A binder for this site on the PadR N-terminal domain-containing transcription regulator faces a mixed chemical problem. The surface spans strands, helices and loops, with hydrophobic side chains lying among charged ones and exposed backbone. Covering the first releases water, but covering a polar group is costly unless the binder supplies a new partner for it.

Target sequence: MNTQFRKGVIEMCVLALIERKDMYGYEIVQSIAYYTEINEGTVYPILRRLTQEEYFVTYLKESTVGPARKYYHMTEKGKGYLGSLKADWDDFSKMVNEILRGEVVE

Starting nanobody: EVQLVESGGGVVQPGGSLRLSCAASGFTFSSYSMYWYRQAAGIERELIASISKSRIIAYVDSVKGRFTISRDNSENTMYLQMNSLRAEDTGLYYCATDLDSDASPNFVWGQGTLVTVSS

Residues are numbered sequentially along each chain, not by an antibody scheme. All structures and binding changes here are computed predictions, not experimental observations.

At the outset, the binder's Tyr35 and Tyr37 hydrogen-bond to the backbone of a target strand at Thr58 and Leu60. The binder's CDR2 loop lies by target Glu54, and its CDR3 by target Tyr44, Leu60 and Lys70.

The first design makes the replacement A58L in CDR2, where the alanine has no lasting contact with the target. With A58L in place, predicted binding is far stronger than at the start. The leucine rests against target Tyr59 and His73, probably burying ring surfaces that a methyl group cannot reach. This outweighs some contacts lost elsewhere, and Leu58 is carried forward.

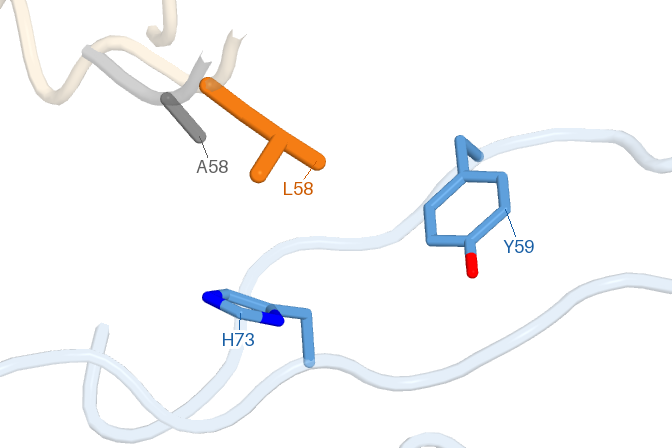
A58L beside target Tyr59 and His73, with the old side chain gray, the new one orange and target residues blue. Each close-up shows one of several predicted models, with close polar atoms joined by dashes; the discussion ignores those that don't recur across predictions.

Y32R/S52T alters Tyr32 in CDR1, which has no steady partner, and Ser52 in CDR2, which hydrogen-bonds to target Glu54. If the binder takes on this pair, its engagement is expected to match that of the best design so far. Arg32 also finds no partner, while Thr52 keeps the bond and touches target Val57. Retaining the hydroxyl may explain the tolerance. Neither replacement is kept.

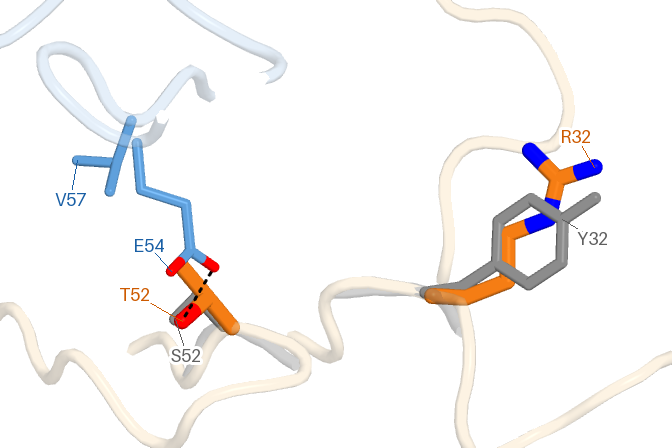
S52T and Y32R, with target Glu54 and Val57.

L58Y/D102W changes the leucine lying against target Tyr59 and His73, along with CDR3's Asp102, which grazes target Arg48. In the model, the pair appears highly detrimental to binding. Tyr58 meets target Val57 and His73 but leaves Tyr59, while Trp102 lies against target Arg48 and bonds through its backbone to target Lys70. A rigid ring may fit position 58 poorly, though the two effects are not separated.

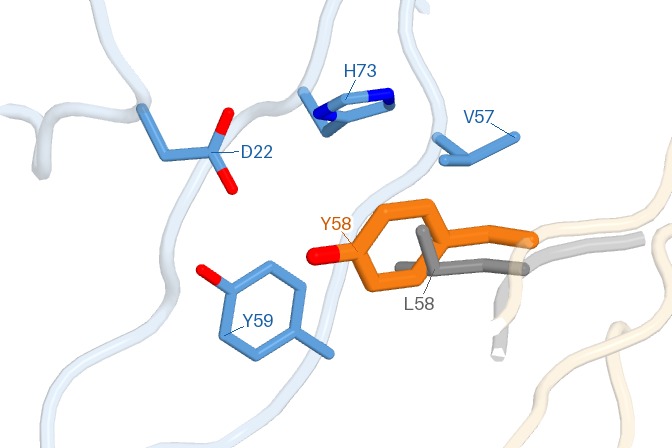
L58Y among target Asp22, Val57, Tyr59 and His73.

S52K/S104K replaces the serine bonded to target Glu54 and a CDR3 serine that only brushes target Lys70. Given both lysines, the binder is predicted to bind far worse. Lys52 abandons Glu54 for the backbone of target Thr51 and Phe56 and contact with Val57, and Lys104 stays near target Lys70. The lost bond and the proximity of like charges are both plausible costs.

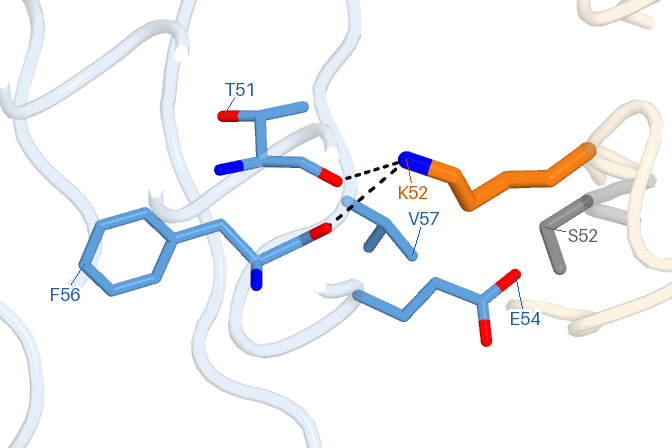
S52K with target Thr51, Glu54, Phe56 and Val57.

S52T/S54G changes both CDR2 serines that hydrogen-bond to target Glu54. The calculation predicts essentially unchanged binding. Thr52 again holds Glu54 and reaches target Val57, and Gly54 bonds to the glutamate through its backbone, so position 54 seems not to need a hydroxyl. The best design so far still carries only A58L.

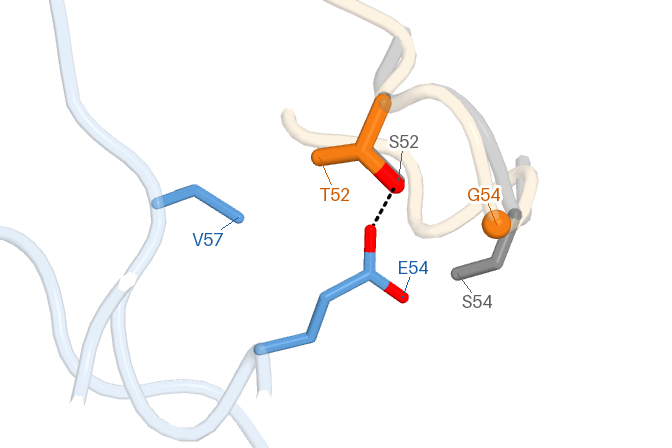
S52T and S54G beside target Glu54 and Val57.

S33Q/S54G pairs the same replacement beside target Glu54 with one at CDR1's Ser33, which makes no stable contact. The predicted effect on binding is positive. Gly54 bonds as before, and Gln33 hydrogen-bonds to the backbone of target Thr58, whose bond with binder Tyr35 is also reinforced. Since S54G brings no gain alongside S52T, the longer reach of the glutamine is a plausible explanation, although it is not tested alone. Both replacements are carried forward.

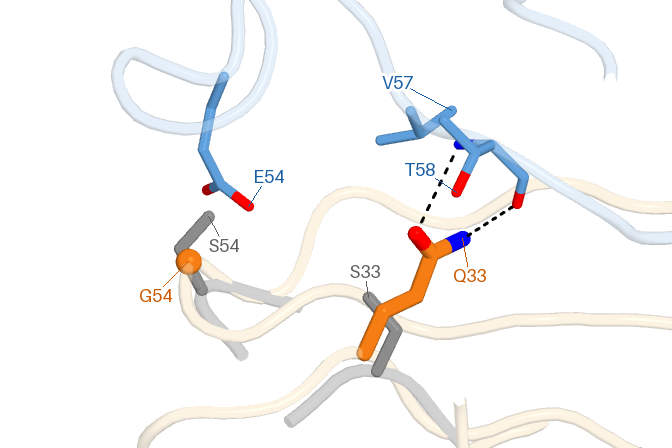
S54G and S33Q with target Glu54, Val57 and Thr58.

F107L replaces a CDR3 ring that rests on target Leu60. With leucine in place, computed binding is about the same as for the best design so far. Leu107 covers the same residue, suggesting that this contact needs a hydrophobic group but not necessarily an aromatic one. Phe107 stays.

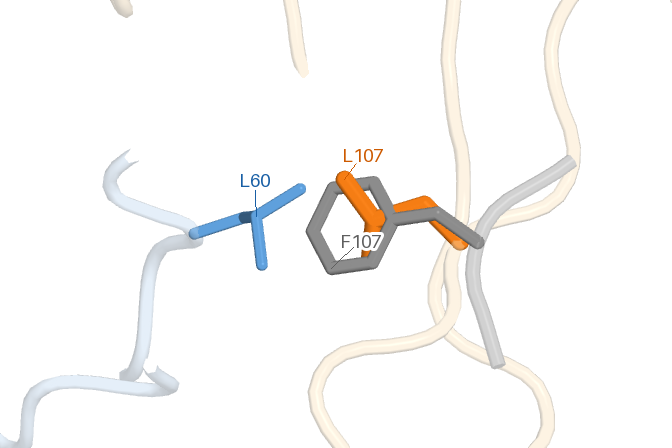
F107L against target Leu60.

In CDR2, K53T/I56W changes Lys53, which lies along target Glu54, and Ile56, which fits against target Glu54, Val57 and Thr75. If the binder takes on both, its engagement is expected to be severely impaired. Thr53 hydrogen-bonds to Glu54, but Trp56 retains only Thr75. The indole may be too bulky for the isoleucine's niche, and losing the long lysine chain may also matter.

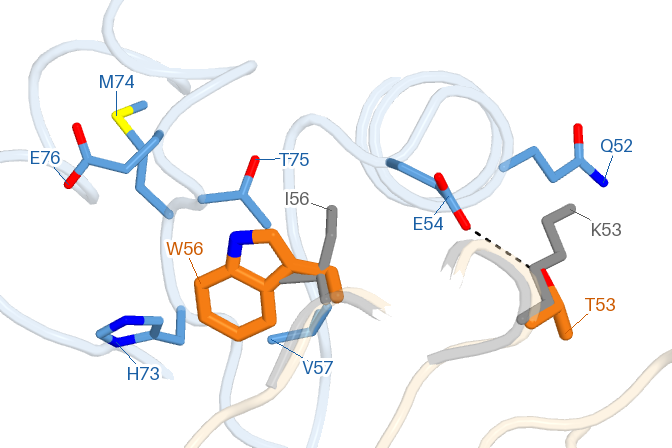
I56W and K53T with target Gln52, Glu54, Val57, His73 and Thr75.

D102F/A103R alters CDR3, where Asp102 now forms a salt bridge with target Arg48 and a backbone hydrogen bond to target Lys70, and Ala103 touches target Tyr44. The pair appears inconsequential for modelled binding. Phe102 settles against target Tyr44 and Arg48, while Arg103 keeps the Tyr44 contact and pairs with target Glu40. The new interactions may merely repay those lost, and the pair is set aside.

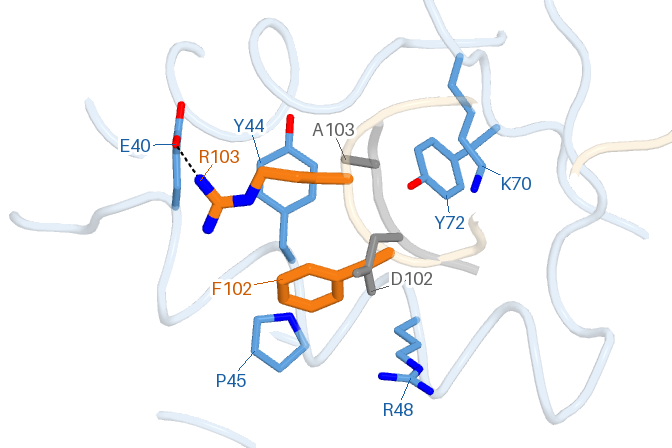
D102F and A103R with target Glu40, Tyr44, Arg48 and Lys70.

F107D returns to the phenylalanine on target Leu60. Given aspartate here, the binder is predicted to bind worse. Asp107 still touches Leu60, but a carboxylate pressed against hydrocarbon probably sheds water without compensation. That would also explain why leucine is tolerated.

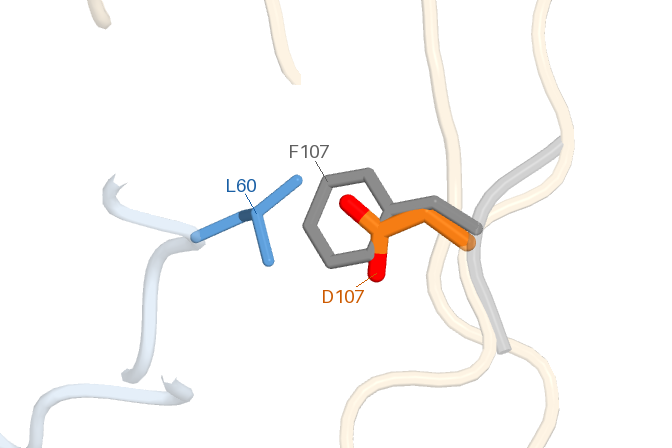
F107D against target Leu60.

K53R/D102S replaces the lysine alongside target Glu54 and the aspartate that engages target Arg48 and Lys70. The calculation leaves binding about where it was. Arg53 adds a salt bridge to Glu54 and a hydrogen bond to the backbone of target Gln52, while Ser102 keeps only the backbone bond to Lys70. One salt bridge may offset the other, or neither may matter much. The pair is not retained.

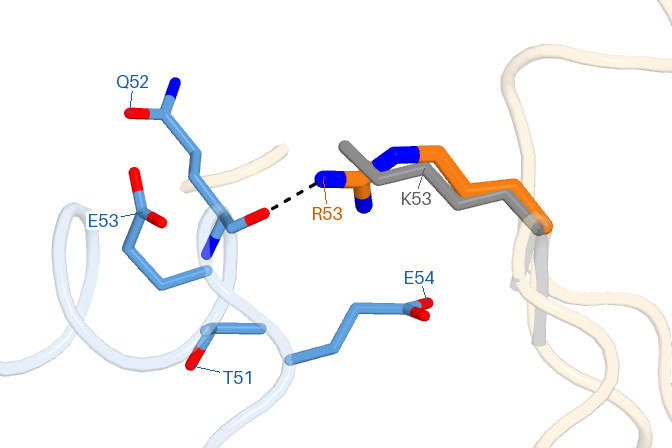
K53R near target Thr51, Gln52, Glu53 and Glu54.

D100Y changes a CDR3 aspartate whose backbone hydrogen-bonds to target Lys70. Its predicted effect is neutral. Tyr100 only skims the lysine, and binder Asp102 loses its salt bridge, but the backbone of binder Ser104 now bonds to Lys70. The loop seems able to trade contacts at little cost. Asp100 remains.

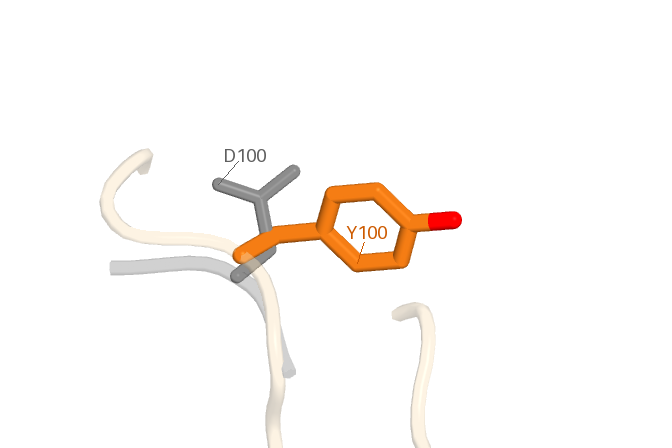
D100Y, with no target residue near enough to be drawn.

D102W/P105I alters the aspartate paired with target Arg48 and a CDR3 proline resting on target Leu60 and Lys70. With both in place, predicted binding is level with the best design so far, which stands. Trp102 spreads over target Tyr44, Pro45 and Arg48, and Ile105 adds target Arg69 to the proline's contacts. Tolerance of Trp102 here points toward Tyr58 as the likelier liability in L58Y/D102W.

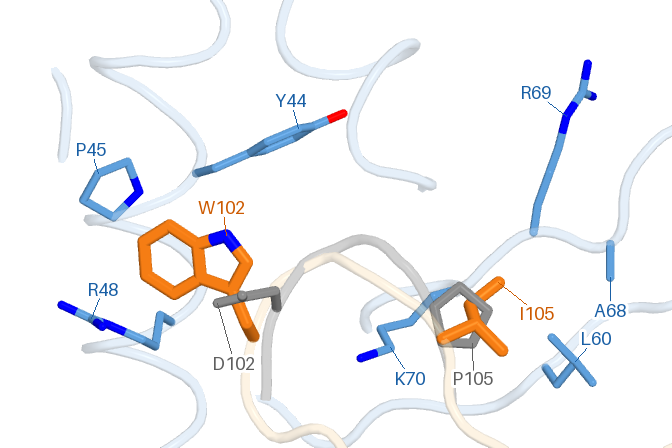
D102W and P105I with target Tyr44, Pro45, Arg48, Leu60, Arg69 and Lys70.

L58R/S101R replaces the leucine on target Tyr59 and His73 and a CDR3 serine at the fringe of target Arg48 and Lys70. If the binder takes on these arginines, its engagement is expected to be impaired. Arg58 keeps both ring contacts and gains a salt bridge to target Asp22, while Arg101 remains peripheral. Partly burying a charge at 58, or adding one near the target's basic residues, may cost more than the bridge returns.

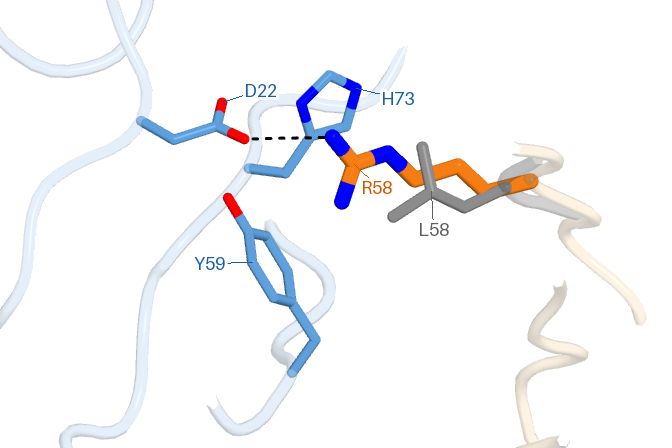
L58R with target Asp22, Tyr59 and His73.

D100S/A103P changes the aspartate whose backbone bonds to target Lys70 and the alanine touching target Tyr44. In the model, the pair appears beneficial to binding. Ser100 and Pro103 make the same contacts as their predecessors, so contacts do not explain the gain. Proline might stiffen the loop in a suitable shape, but neither replacement is isolated. Both are carried forward.

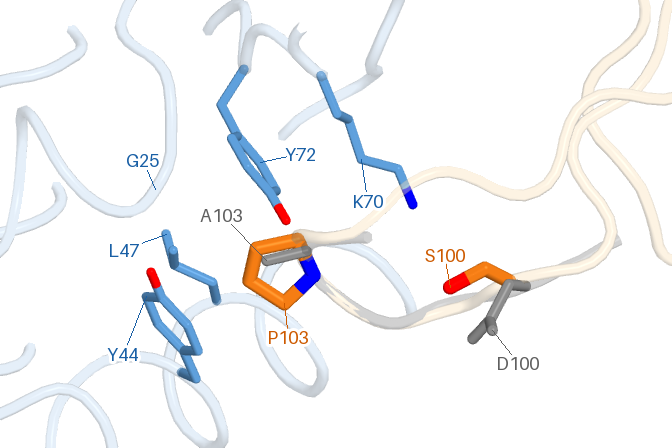
A103P and D100S with target Gly25, Tyr44, Leu47, Lys70 and Tyr72.

S104T/F107D alters the serine that brushes target Lys70 and the phenylalanine on target Leu60. Given this pair, the binder is predicted to bind worse than the best design so far. Thr104 stays marginal and Asp107 touches Leu60, but binder Trp109 loses that leucine and binder Pro105 loses Lys70. As with F107D alone, charge beside a hydrophobic surface is the probable cost.

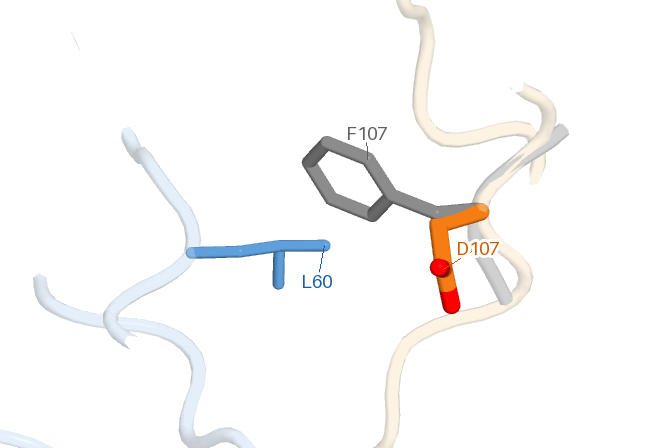
F107D beside target Leu60.

K53T/P103F replaces Lys53, now engaging target Glu54 and the backbone of target Gln52, and the proline on target Tyr44. The calculation predicts much weaker binding. Thr53 scarcely reaches Glu54, Phe103 has no steady partner, and the backbones of binder Ser100 and Asp102 release target Lys70. CDR3 may be displaced, although K53T, present in another large loss, could share responsibility.

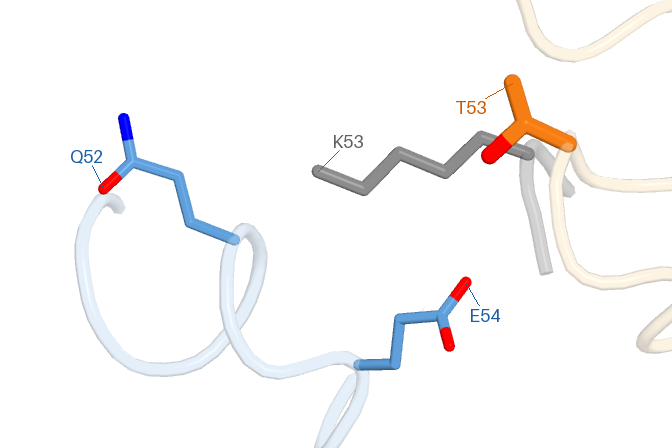
K53T with target Gln52 and Glu54.

D98Y replaces the CDR3 aspartate that forms a salt bridge with target Lys70. The predicted effect is strongly negative. Tyr98 lies against the lysine but cannot balance its charge, and binder Ser100 and Asp102 lose their respective links to target Lys70 and Arg48. The Asp98 bridge probably anchors the surrounding loop.

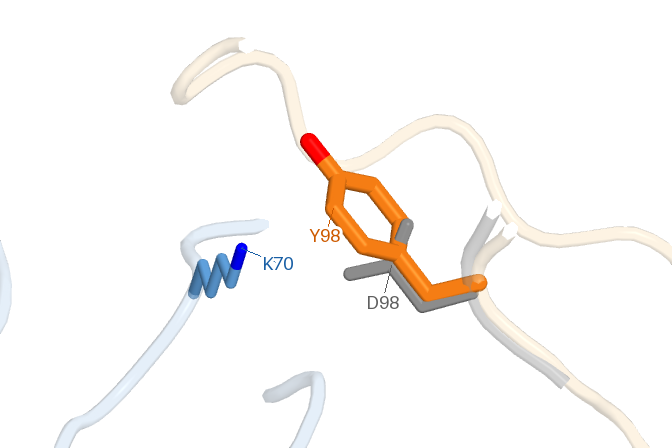
D98Y beside target Lys70.

Y35T/K53G changes CDR1's Tyr35, which hydrogen-bonds to target Thr58 and lies against it and Tyr59, together with the lysine at target Gln52 and Glu54. With both in place, computed binding is weaker. Thr35 makes no lasting contact, Gly53 keeps only a backbone bond to Glu54, and binder Ile56 parts from target Val57. Lost reach at either position could account for the decline.

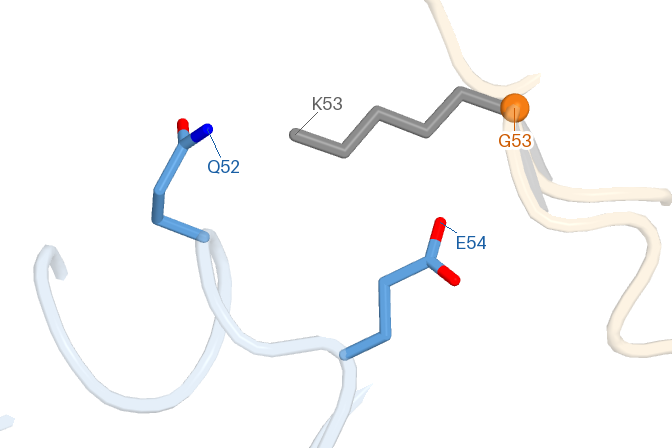
K53G with target Gln52 and Glu54.

The best design overall carries S33Q/S54G/A58L/D100S/A103P and is predicted, with a confidently modelled interface, to bind far better than the starting nanobody.

Final sequence: EVQLVESGGGVVQPGGSLRLSCAASGFTFSSYQMYWYRQAAGIERELIASISKGRIILYVDSVKGRFTISRDNSENTMYLQMNSLRAEDTGLYYCATDLSSDPSPNFVWGQGTLVTVSS

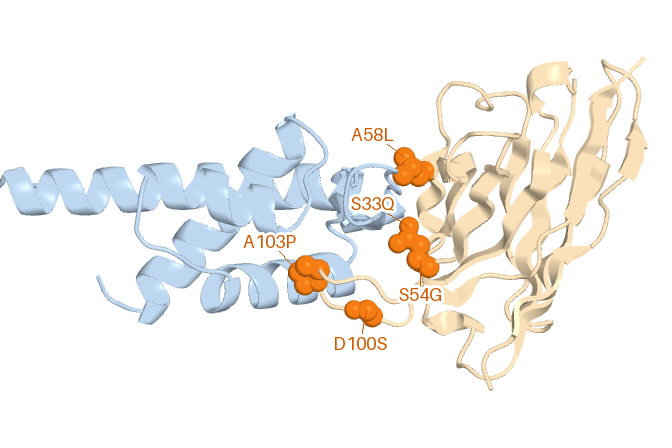
The final complex, with the target pale blue, the binder pale orange and side chains that differ from the start as orange spheres.

The predictions favor a binder that follows the target's strand from Thr58 to Leu60, hydrogen-bonding to its backbone through Gln33, Tyr35 and Tyr37 while covering its hydrophobic side chains. The clearest preferences come from single replacements: leucine at binder position 58 against target Tyr59 and His73, phenylalanine or leucine at 107 against target Leu60, and aspartate at 98 opposite target Lys70.

Paired replacements suggest, less firmly, a small hydroxyl side chain at binder position 52, a long basic one at 53, glycine or serine at 54 and isoleucine at 56, all around target Glu54. Ser100 with Pro103 is favored in CDR3, where position 102 accepts varied chemistry. The predictions argue against aspartate at 107 and tyrosine at 98 and, more tentatively, against tyrosine or arginine at 58, large side chains at 52 or 56, and short ones at 35 or 53. Extra contacts or salt bridges do not by themselves make a design better in these models.